# Changing an antibody Fv against a rubrerythrin diiron-binding domain-containing protein

One glutamate stood out on the helical surface of the target, a rubrerythrin diiron-binding domain-containing protein. Both chains of the starting antibody converged on it: a heavy isoleucine and a light leucine lay against it, and a light lysine paired with its charge.

Target sequence: MVIIKKLSKMIGEELNDAEKYIECALKYKDEHPALAKLFAALSSEEMEHHNRLHAAVVQIINEYRQTQGEPPEAMQAVYDYVHEQQIEKATEIKLMQATFREP

Starting Fv: VH: EVQLVQSGAEVKKPGESLKISCKGSGYTFKKYIIGWVRQMPGKGLEWMGDILPQFSAATYSEKFKVQVTISADKSISTAYLQWSSLKASDTAMYYCARTARVNGIYQGRAYFYWGQGTLVTVSS VL: DIVMTQTPLSLSVTPGQPASISCRSSQSVVNEYGLTFLHWYLQKPGQSPQLLIYKASKRASGVPDRFSGSGSGTDFTLKISRVEAEDVGVYYCSQAVTIHITFGQGTKVEIK

Backbone model:
Amino acid sequence: MVIIKKLSKMIGEELNDAEKYIECALKYKDEHPALAKLFAALSSEEMEHHNRLHAAVVQIINEYRQTQGEPPEAMQAVYDYVHEQQIEKATEIKLMQATFREP
Amino acid sequence: EVQLVQSGAEVKKPGESLKISCKGSGYTFKKYIIGWVRQMPGKGLEWMGDILPQFSAATYSEKFKVQVTISADKSISTAYLQWSSLKASDTAMYYCARTARVNGIYQGRAYFYWGQGTLVTVSS
Amino acid sequence: DIVMTQTPLSLSVTPGQPASISCRSSQSVVNEYGLTFLHWYLQKPGQSPQLLIYKASKRASGVPDRFSGSGSGTDFTLKISRVEAEDVGVYYCSQAVTIHITFGQGTKVEIK
Repeated sequence: MVIIKKLSKMIGEELNDAEKYIECALKYKDEHPALAKLFAALSSEEMEHHNRLHAAVVQIINEYRQTQGEPPEAMQAVYDYVHEQQIEKATEIKLMQATFREP
Repeated sequence: EVQLVQSGAEVKKPGESLKISCKGSGYTFKKYIIGWVRQMPGKGLEWMGDILPQFSAATYSEKFKVQVTISADKSISTAYLQWSSLKASDTAMYYCARTARVNGIYQGRAYFYWGQGTLVTVSS
Repeated sequence: DIVMTQTPLSLSVTPGQPASISCRSSQSVVNEYGLTFLHWYLQKPGQSPQLLIYKASKRASGVPDRFSGSGSGTDFTLKISRVEAEDVGVYYCSQAVTIHITFGQGTKVEIK
């Protein structure tokens, strides 16, 4: 499960980048609309990176369950906690992206 | 403690402008979404829109999008709901409400804190 | 906009008895990450609304454990295990899965 730890860190980095970009998009929406649109596009691209990494984690865990059974309870609890925090953050970013698209 | 204090009741005539306020205290104002909710006499709750003050980023219900303006002034921790031309059908109670974070994470834009309401009466 | 439909619209309950309120959404209120954005509010007579349950099943601070929320997808239930006099008011479900929040019509709960 070392690979899950590495992927979870990479997911966190993608989310931080996506958040940075959408915050810049919101900040400059009126003052620099073309640049703001670029930032929003970059944020969406980072979220796509997050989505792909998340799917890879889900696949690895599902394959583990099919071949090895349920992960140890302590390992599962740590993963669930980190995952919950990351999907909450991803959701906030997606809502900010939707807010940016409003006129 | 977190408080949302709204401006006082208003009695207006059709066609007049109005700006009502919601002052937040006990927290970092710019970081939390403030929503506006209308309740017509004897009716249910209607979401009008909200604002993230940090970026002056407002979102509107389609029903209210052209009828009101939502704004905020971070320097005085205050959100506003504004009409350029009131109608008798705008007679209602208006609430402001704030989202919350648990462990630093927004909780699904649930409104954890509510202002006391501002009654707006529009009549000839 | 996602339409939220509550049943019943009015409920008269003997003190100490259970009550159950249903909320149905026109679309799933579960987002692409599996999070549920269904909330319950109570508006007591003459008061501002207050949050009872958020994210379908989590009780807000200070809400008694006789209140519980359940459900998934488009069908949700608020239960009061033993209704007390202070529980009278109008109960609203709300979704916030999108940036456009909507409320149900409300369910008025009274003591008979």

Every structure and outcome here came from computation, and no affinity was measured. Numbering is sequential along each chain, with no antibody scheme. Antibody residues are marked heavy or light, and unmarked residues are the target's.

That glutamate was E88. Elsewhere, light Y33 lay against H50, I87 and A90, and heavy F55 covered E23, L26 and K27. Each mutant was made from the running best and compared with it.

## Heavy F to L at position 55 and T to E at 59; light Y to R at 33 and I to V at 99

Predicted affinity decreased sharply. The mutant could not be placed reliably, so its contacts were unknown. Losing the rings of heavy F55 (CDR-H2) and light Y33 (CDR-L1) was a plausible cause, but the other changes could not be excluded.

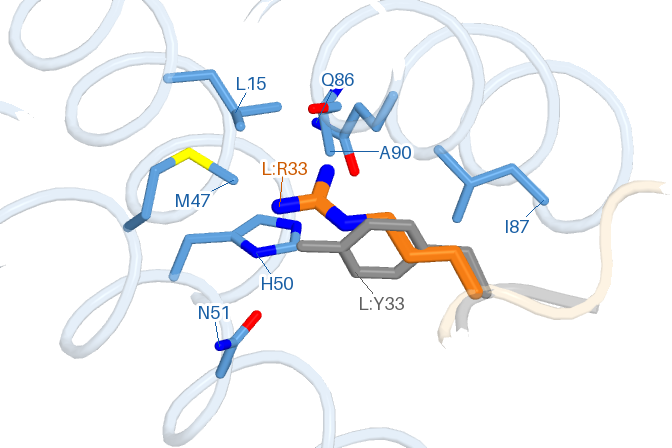
Light Y to R at position 33 is overlaid on the earlier pose near H50, N51 and I87, with the old side chain gray, the new orange and target residues blue. The close-ups each come from a single predicted structure, whose polar contacts are dashed; the text goes by what most predictions agree on, which may be fewer bonds.

## Light Y to H at position 33

This change was predicted to weaken binding. Histidine kept I87 but lost the tyrosine's contacts with H50 and A90 and its hydrogen bond to N51, while heavy R109 left L95. The smaller ring probably could not span the site.

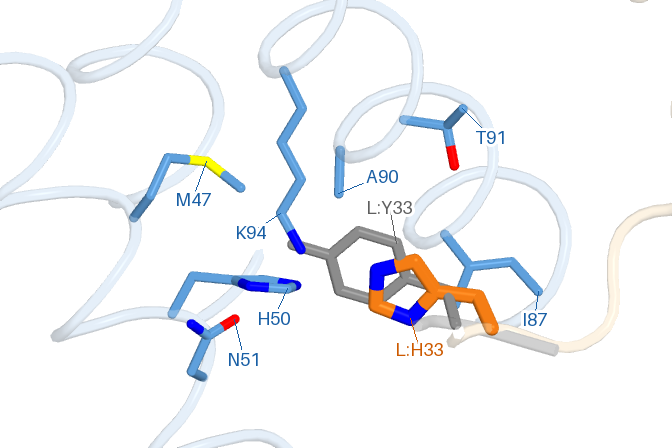
Light Y to H at position 33 is shown with H50, N51, I87 and A90.

## Heavy L to Y at position 52

Predicted affinity increased, and this became the running best. The CDR-H2 leucine had made no consistent contact, whereas tyrosine reached M96. Aromatic rings pair well with methionine, which likely explained the gain.

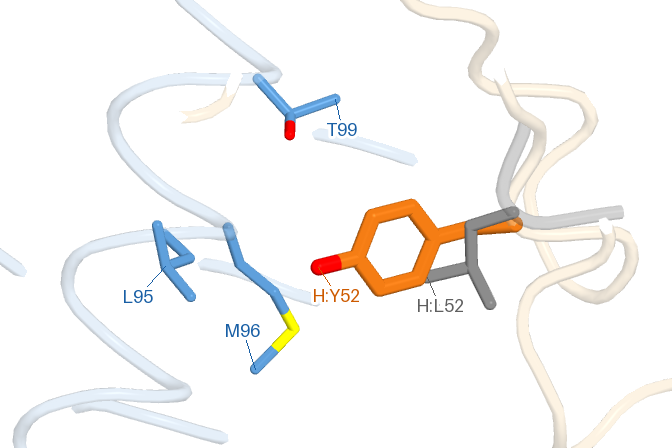
Heavy L to Y at position 52 appears beside L95, M96 and T99.

## Heavy Y to F at position 52

The prediction was essentially unchanged, so tyrosine stayed. Phenylalanine held M96 and added L95 and T99, though light I99 lost L95. The ring apparently mattered more than the hydroxyl.

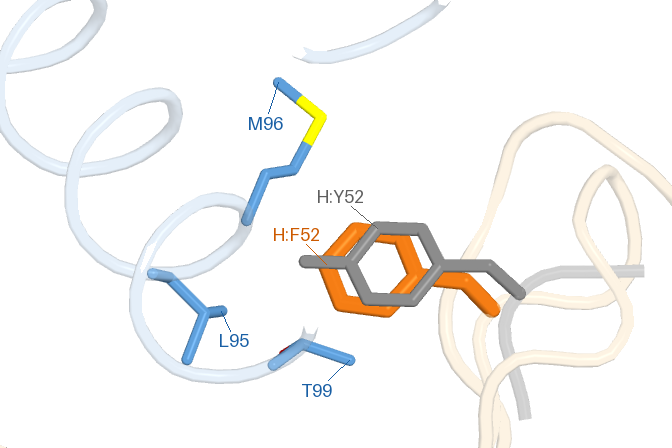
Heavy Y to F at position 52 is drawn with L95, M96 and T99.

## Heavy F to I at position 55; light Y to L at 33

The mutant came out far behind in the prediction and had no trustworthy pose. Both replacements were hydrophobic, suggesting that at least one site needed a ring's shape or reach as well.

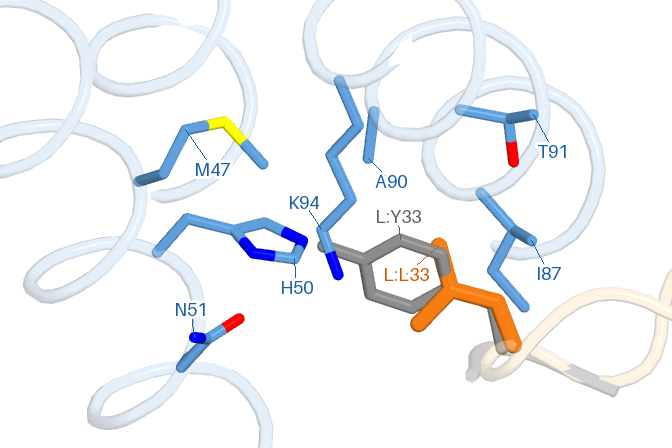
Light Y to L at position 33 is shown near H50, N51 and I87.

## Light Y to E at position 33 and L to Y at 35

Predicted affinity decreased steeply. Light E33 retained only I87, and light Y35, also in CDR-L1, lost the leucine's hold on I87 and E88. A carboxylate probably suited this partly nonpolar patch poorly, and the added ring may not have fitted.

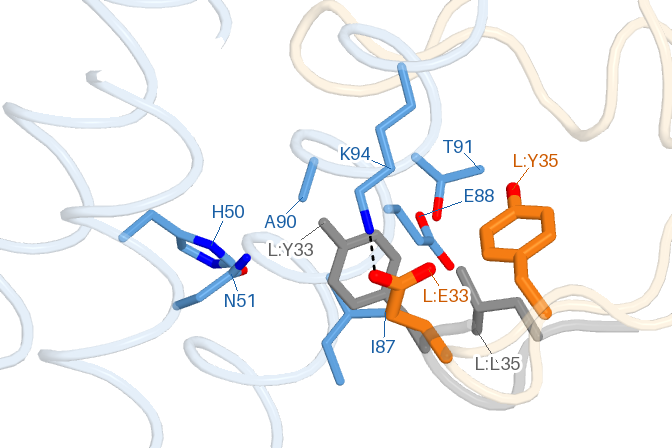
Light Y to E at position 33 and L to Y at 35 appear with H50, I87 and E88.

## Heavy R to W at position 109; light F to N at 37

This pair came out level in the prediction and was not kept. In CDR-H3, tryptophan lay against E92 and L95, where arginine had only grazed L95. In CDR-L1, asparagine nearly lost T91, which light L35 picked up. Gains and losses may have cancelled.

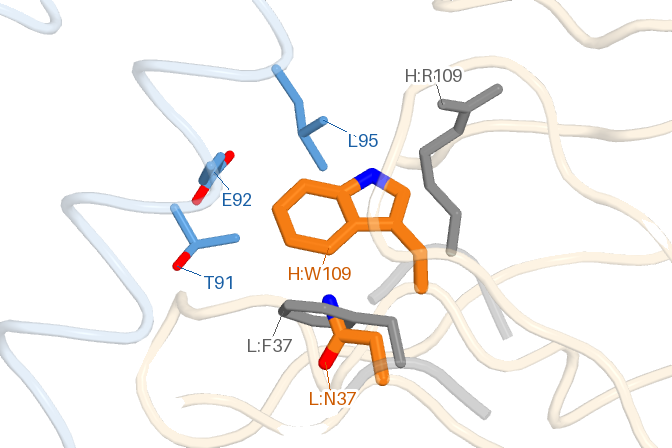
Heavy R to W at position 109 and light F to N at 37 are shown with T91, E92 and L95.

## Heavy I to R at position 105; light I to L at 99

The mutant came out ahead in the prediction, and both changes were carried forward. The CDR-H3 isoleucine had simply rested on E88, but arginine formed salt bridges with E84 and E88 and touched Q85. Light L99 (CDR-L3) kept A98 and E102 while losing L95. Heavy Y106 also gained T91, and light Y33 lost H50. Charge pairing seemed the likeliest benefit, although neither change was tested alone.

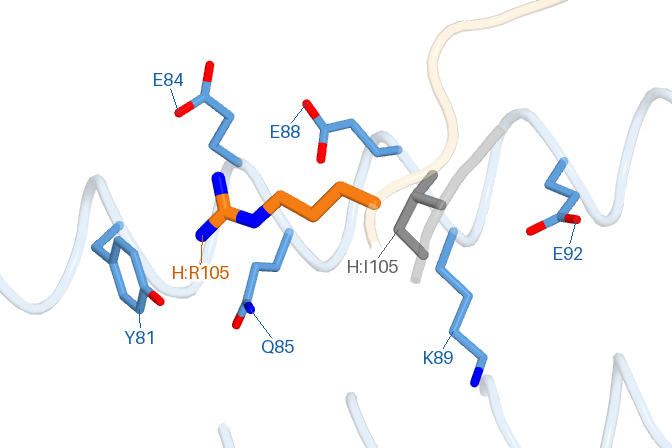
Heavy I to R at position 105 appears among E84, Q85 and E88.

## Heavy F to L at position 55, R to F at 101 and R to I at 109; light E to I at 32

These changes were predicted to weaken binding greatly, and no dependable pose emerged. They removed the heavy F55 ring and the charges that had linked heavy R101 (CDR-H3) to E92 and light E32 (CDR-L1) to K94. Any of these losses could have contributed.

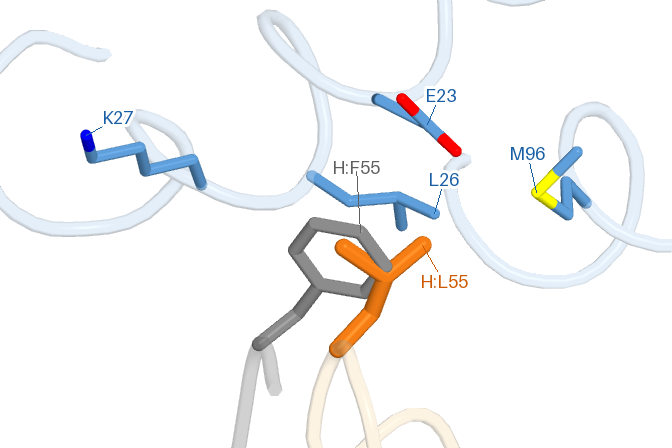
Heavy F to L at position 55 is drawn with E23, L26 and K27.

## Heavy A to V at position 57 and Y to D at 106; light Y to S at 33 and F to Y at 37

The mutant fell far behind in the prediction. Heavy V57 (CDR-H2) settled on L26 and light Y37 kept T91, but light S33 held only I87. Heavy D106 (CDR-H3) lost T91, and neighboring heavy R105 lost its salt bridges. An acid placed against E92 may have unsettled that loop.

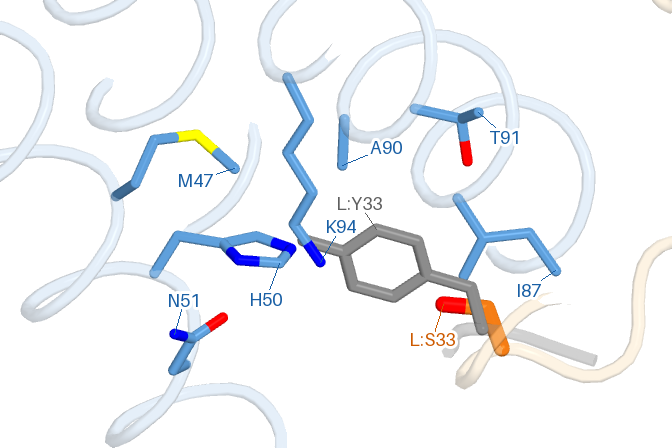
Light Y to S at position 33 is shown with I87, A90, T91 and K94.

## Heavy R to Y at position 105; light K to Q at 55

Predicted affinity decreased. Tyrosine stayed against Q85 and E88 and hydrogen-bonded to Q85, but could not replace the arginine's salt bridges. Glutamine in CDR-L2 gave up the lysine's bridge to E88. This acidic patch appeared to prefer positive partners.

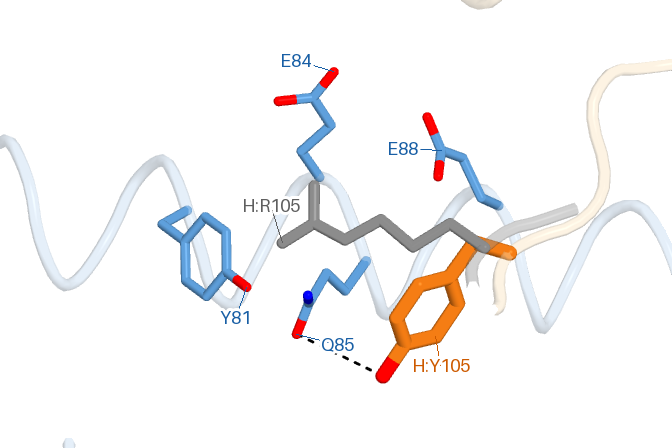
Heavy R to Y at position 105 appears beside E84, Q85 and E88.

## Heavy F to M at position 55; light Y to N at 33

A large decrease in predicted affinity followed. The pose was too uncertain to explain it, though the same aromatic pair had again been removed.

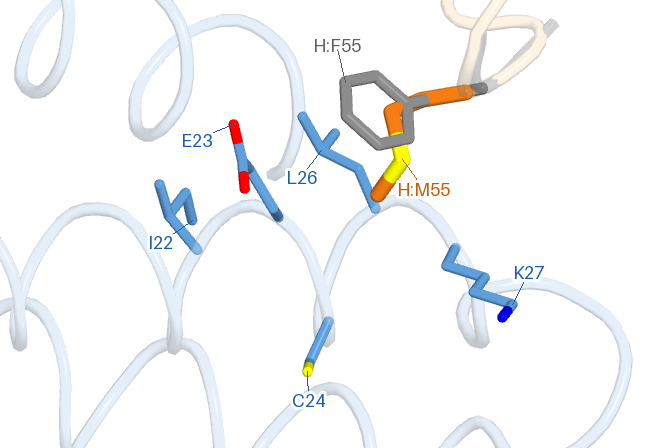
Heavy F to M at position 55 is overlaid on the earlier pose near E23, L26 and K27.

## Heavy F to P at position 55; light Y to W at 33

This pair was predicted to weaken binding severely. Tryptophan kept the tyrosine's contacts and added M47, H50 and H54, while proline lost E23. The contacts alone did not explain such a drop. Proline may have distorted CDR-H2, or tryptophan may have crowded its site.

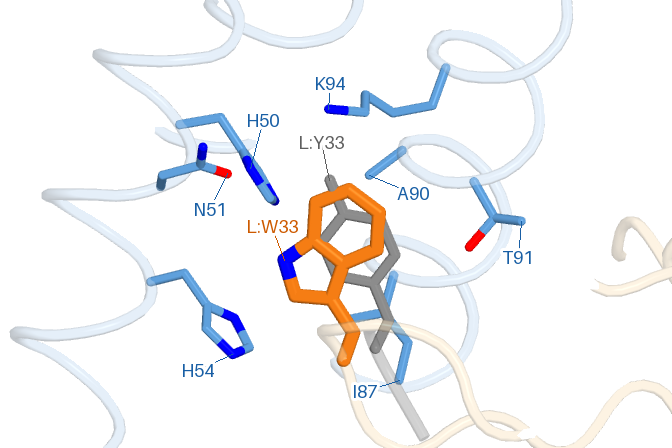
Light Y to W at position 33 is drawn with H50, H54, I87 and K94.

## Heavy R to Y at positions 101 and 105

The mutant came out behind in the prediction. Heavy Y101 hydrogen-bonded to E92, and heavy Y105 to Y81 and Q85, but the arginines' salt bridges were gone. Heavy Y106 also lost T91, and heavy R109 lost L95. Neutral hydrogen bonds seemed a poor exchange for charge pairs.

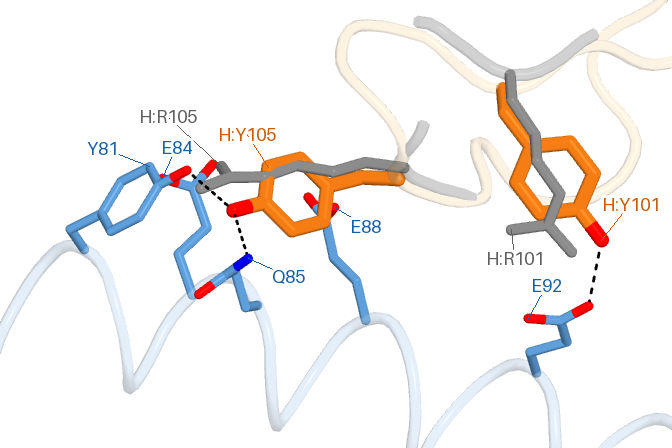
Heavy R to Y at positions 101 and 105 is shown with Y81, E84, Q85, E88 and E92.

## Heavy R to M at position 101; light L to D at 35, F to I at 37 and L to V at 99

Predicted affinity decreased greatly, and the complex could not be modelled with confidence. Methionine could not pair with the charge of E92, and aspartate put an acid where light L35 had touched I87 and E88. Both were plausible liabilities, as were the other shortened side chains.

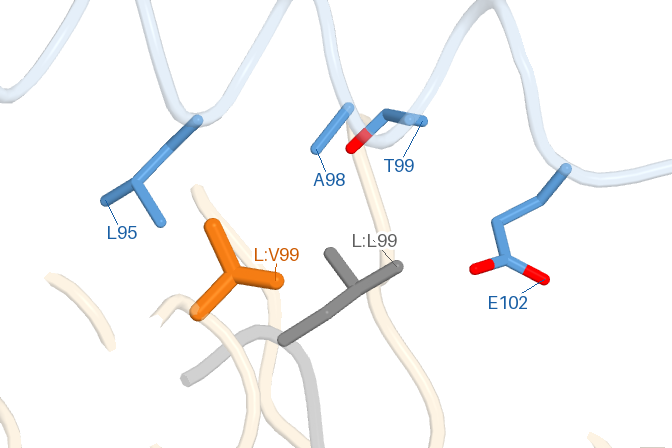
Light L to V at position 99 appears with L95, A98 and E102.

## Heavy T to I at position 28 and F to S at 29; light F to L at 37 and H to R at 100

Together these were predicted to strengthen binding, and all entered the running best. Light R100 (CDR-L3) formed a salt bridge with E102, which histidine had only brushed. Light L37 loosened on T91, and light E32 lost its bridge to K94.

Neither heavy position made steady contact before or after, yet nearby heavy K31 gained salt bridges with E19, E23 and E92. The changes may have repositioned CDR-H1, but the credit could not be divided.

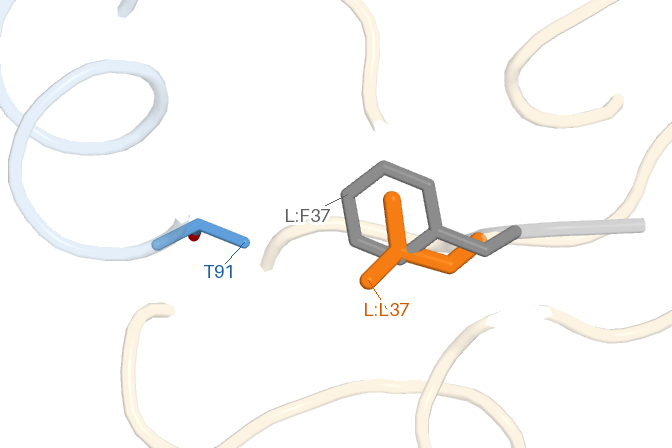
Light F to L at position 37 is shown beside T91.

## Heavy Y to W at position 52 and R to M at 109

Predicted affinity held about steady, so the running best stood. Tryptophan kept M96, added L95 and hydrogen-bonded to T99. Methionine lay on L95 as arginine had, and light L99 gained L95 and T99. The extra contacts brought no evident benefit.

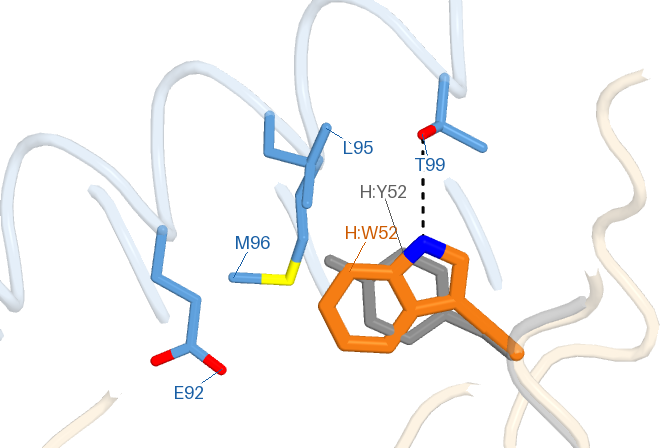
Heavy Y to W at position 52 appears with L95, M96 and T99.

## The final design and what the predictions favored

The overall best came out far ahead of the start in the prediction, with a confidently modelled interface. It carried heavy I28, S29, Y52 and R105, and light L37, L99 and R100.

Final Fv: VH: EVQLVQSGAEVKKPGESLKISCKGSGYISKKYIIGWVRQMPGKGLEWMGDIYPQFSAATYSEKFKVQVTISADKSISTAYLQWSSLKASDTAMYYCARTARVNGRYQGRAYFYWGQGTLVTVSS VL: DIVMTQTPLSLSVTPGQPASISCRSSQSVVNEYGLTLLHWYLQKPGQSPQLLIYKASKRASGVPDRFSGSGSGTDFTLKISRVEAEDVGVYYCSQAVTLRITFGQGTKVEIK

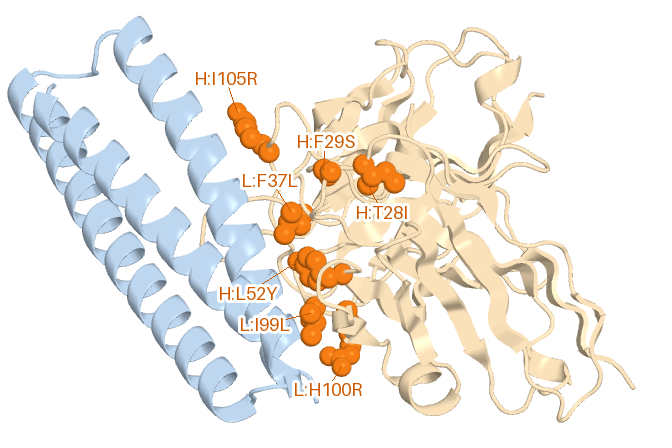
The final complex is shown with the target pale blue, the antibody pale orange and the changed side chains as orange spheres.

The predictions favored positive side chains facing the target's glutamates: heavy R105 with light K55 and K58 at the E84 and E88 patch, heavy R101 at E92, light R100 at E102, and heavy K31 among E19, E23 and E92.

They also favored a ring at heavy position 52 against M96, tyrosine at light 33, phenylalanine at heavy 55 and leucine at light 35, although the last two were never changed alone. Heavy 109 and light 37 appeared more tolerant.

The changes to avoid, by these predictions, were shrinking light Y33, replacing it together with heavy F55, neutralizing the basic residues facing E84, E88 and E92, and probably adding acids beside that helix.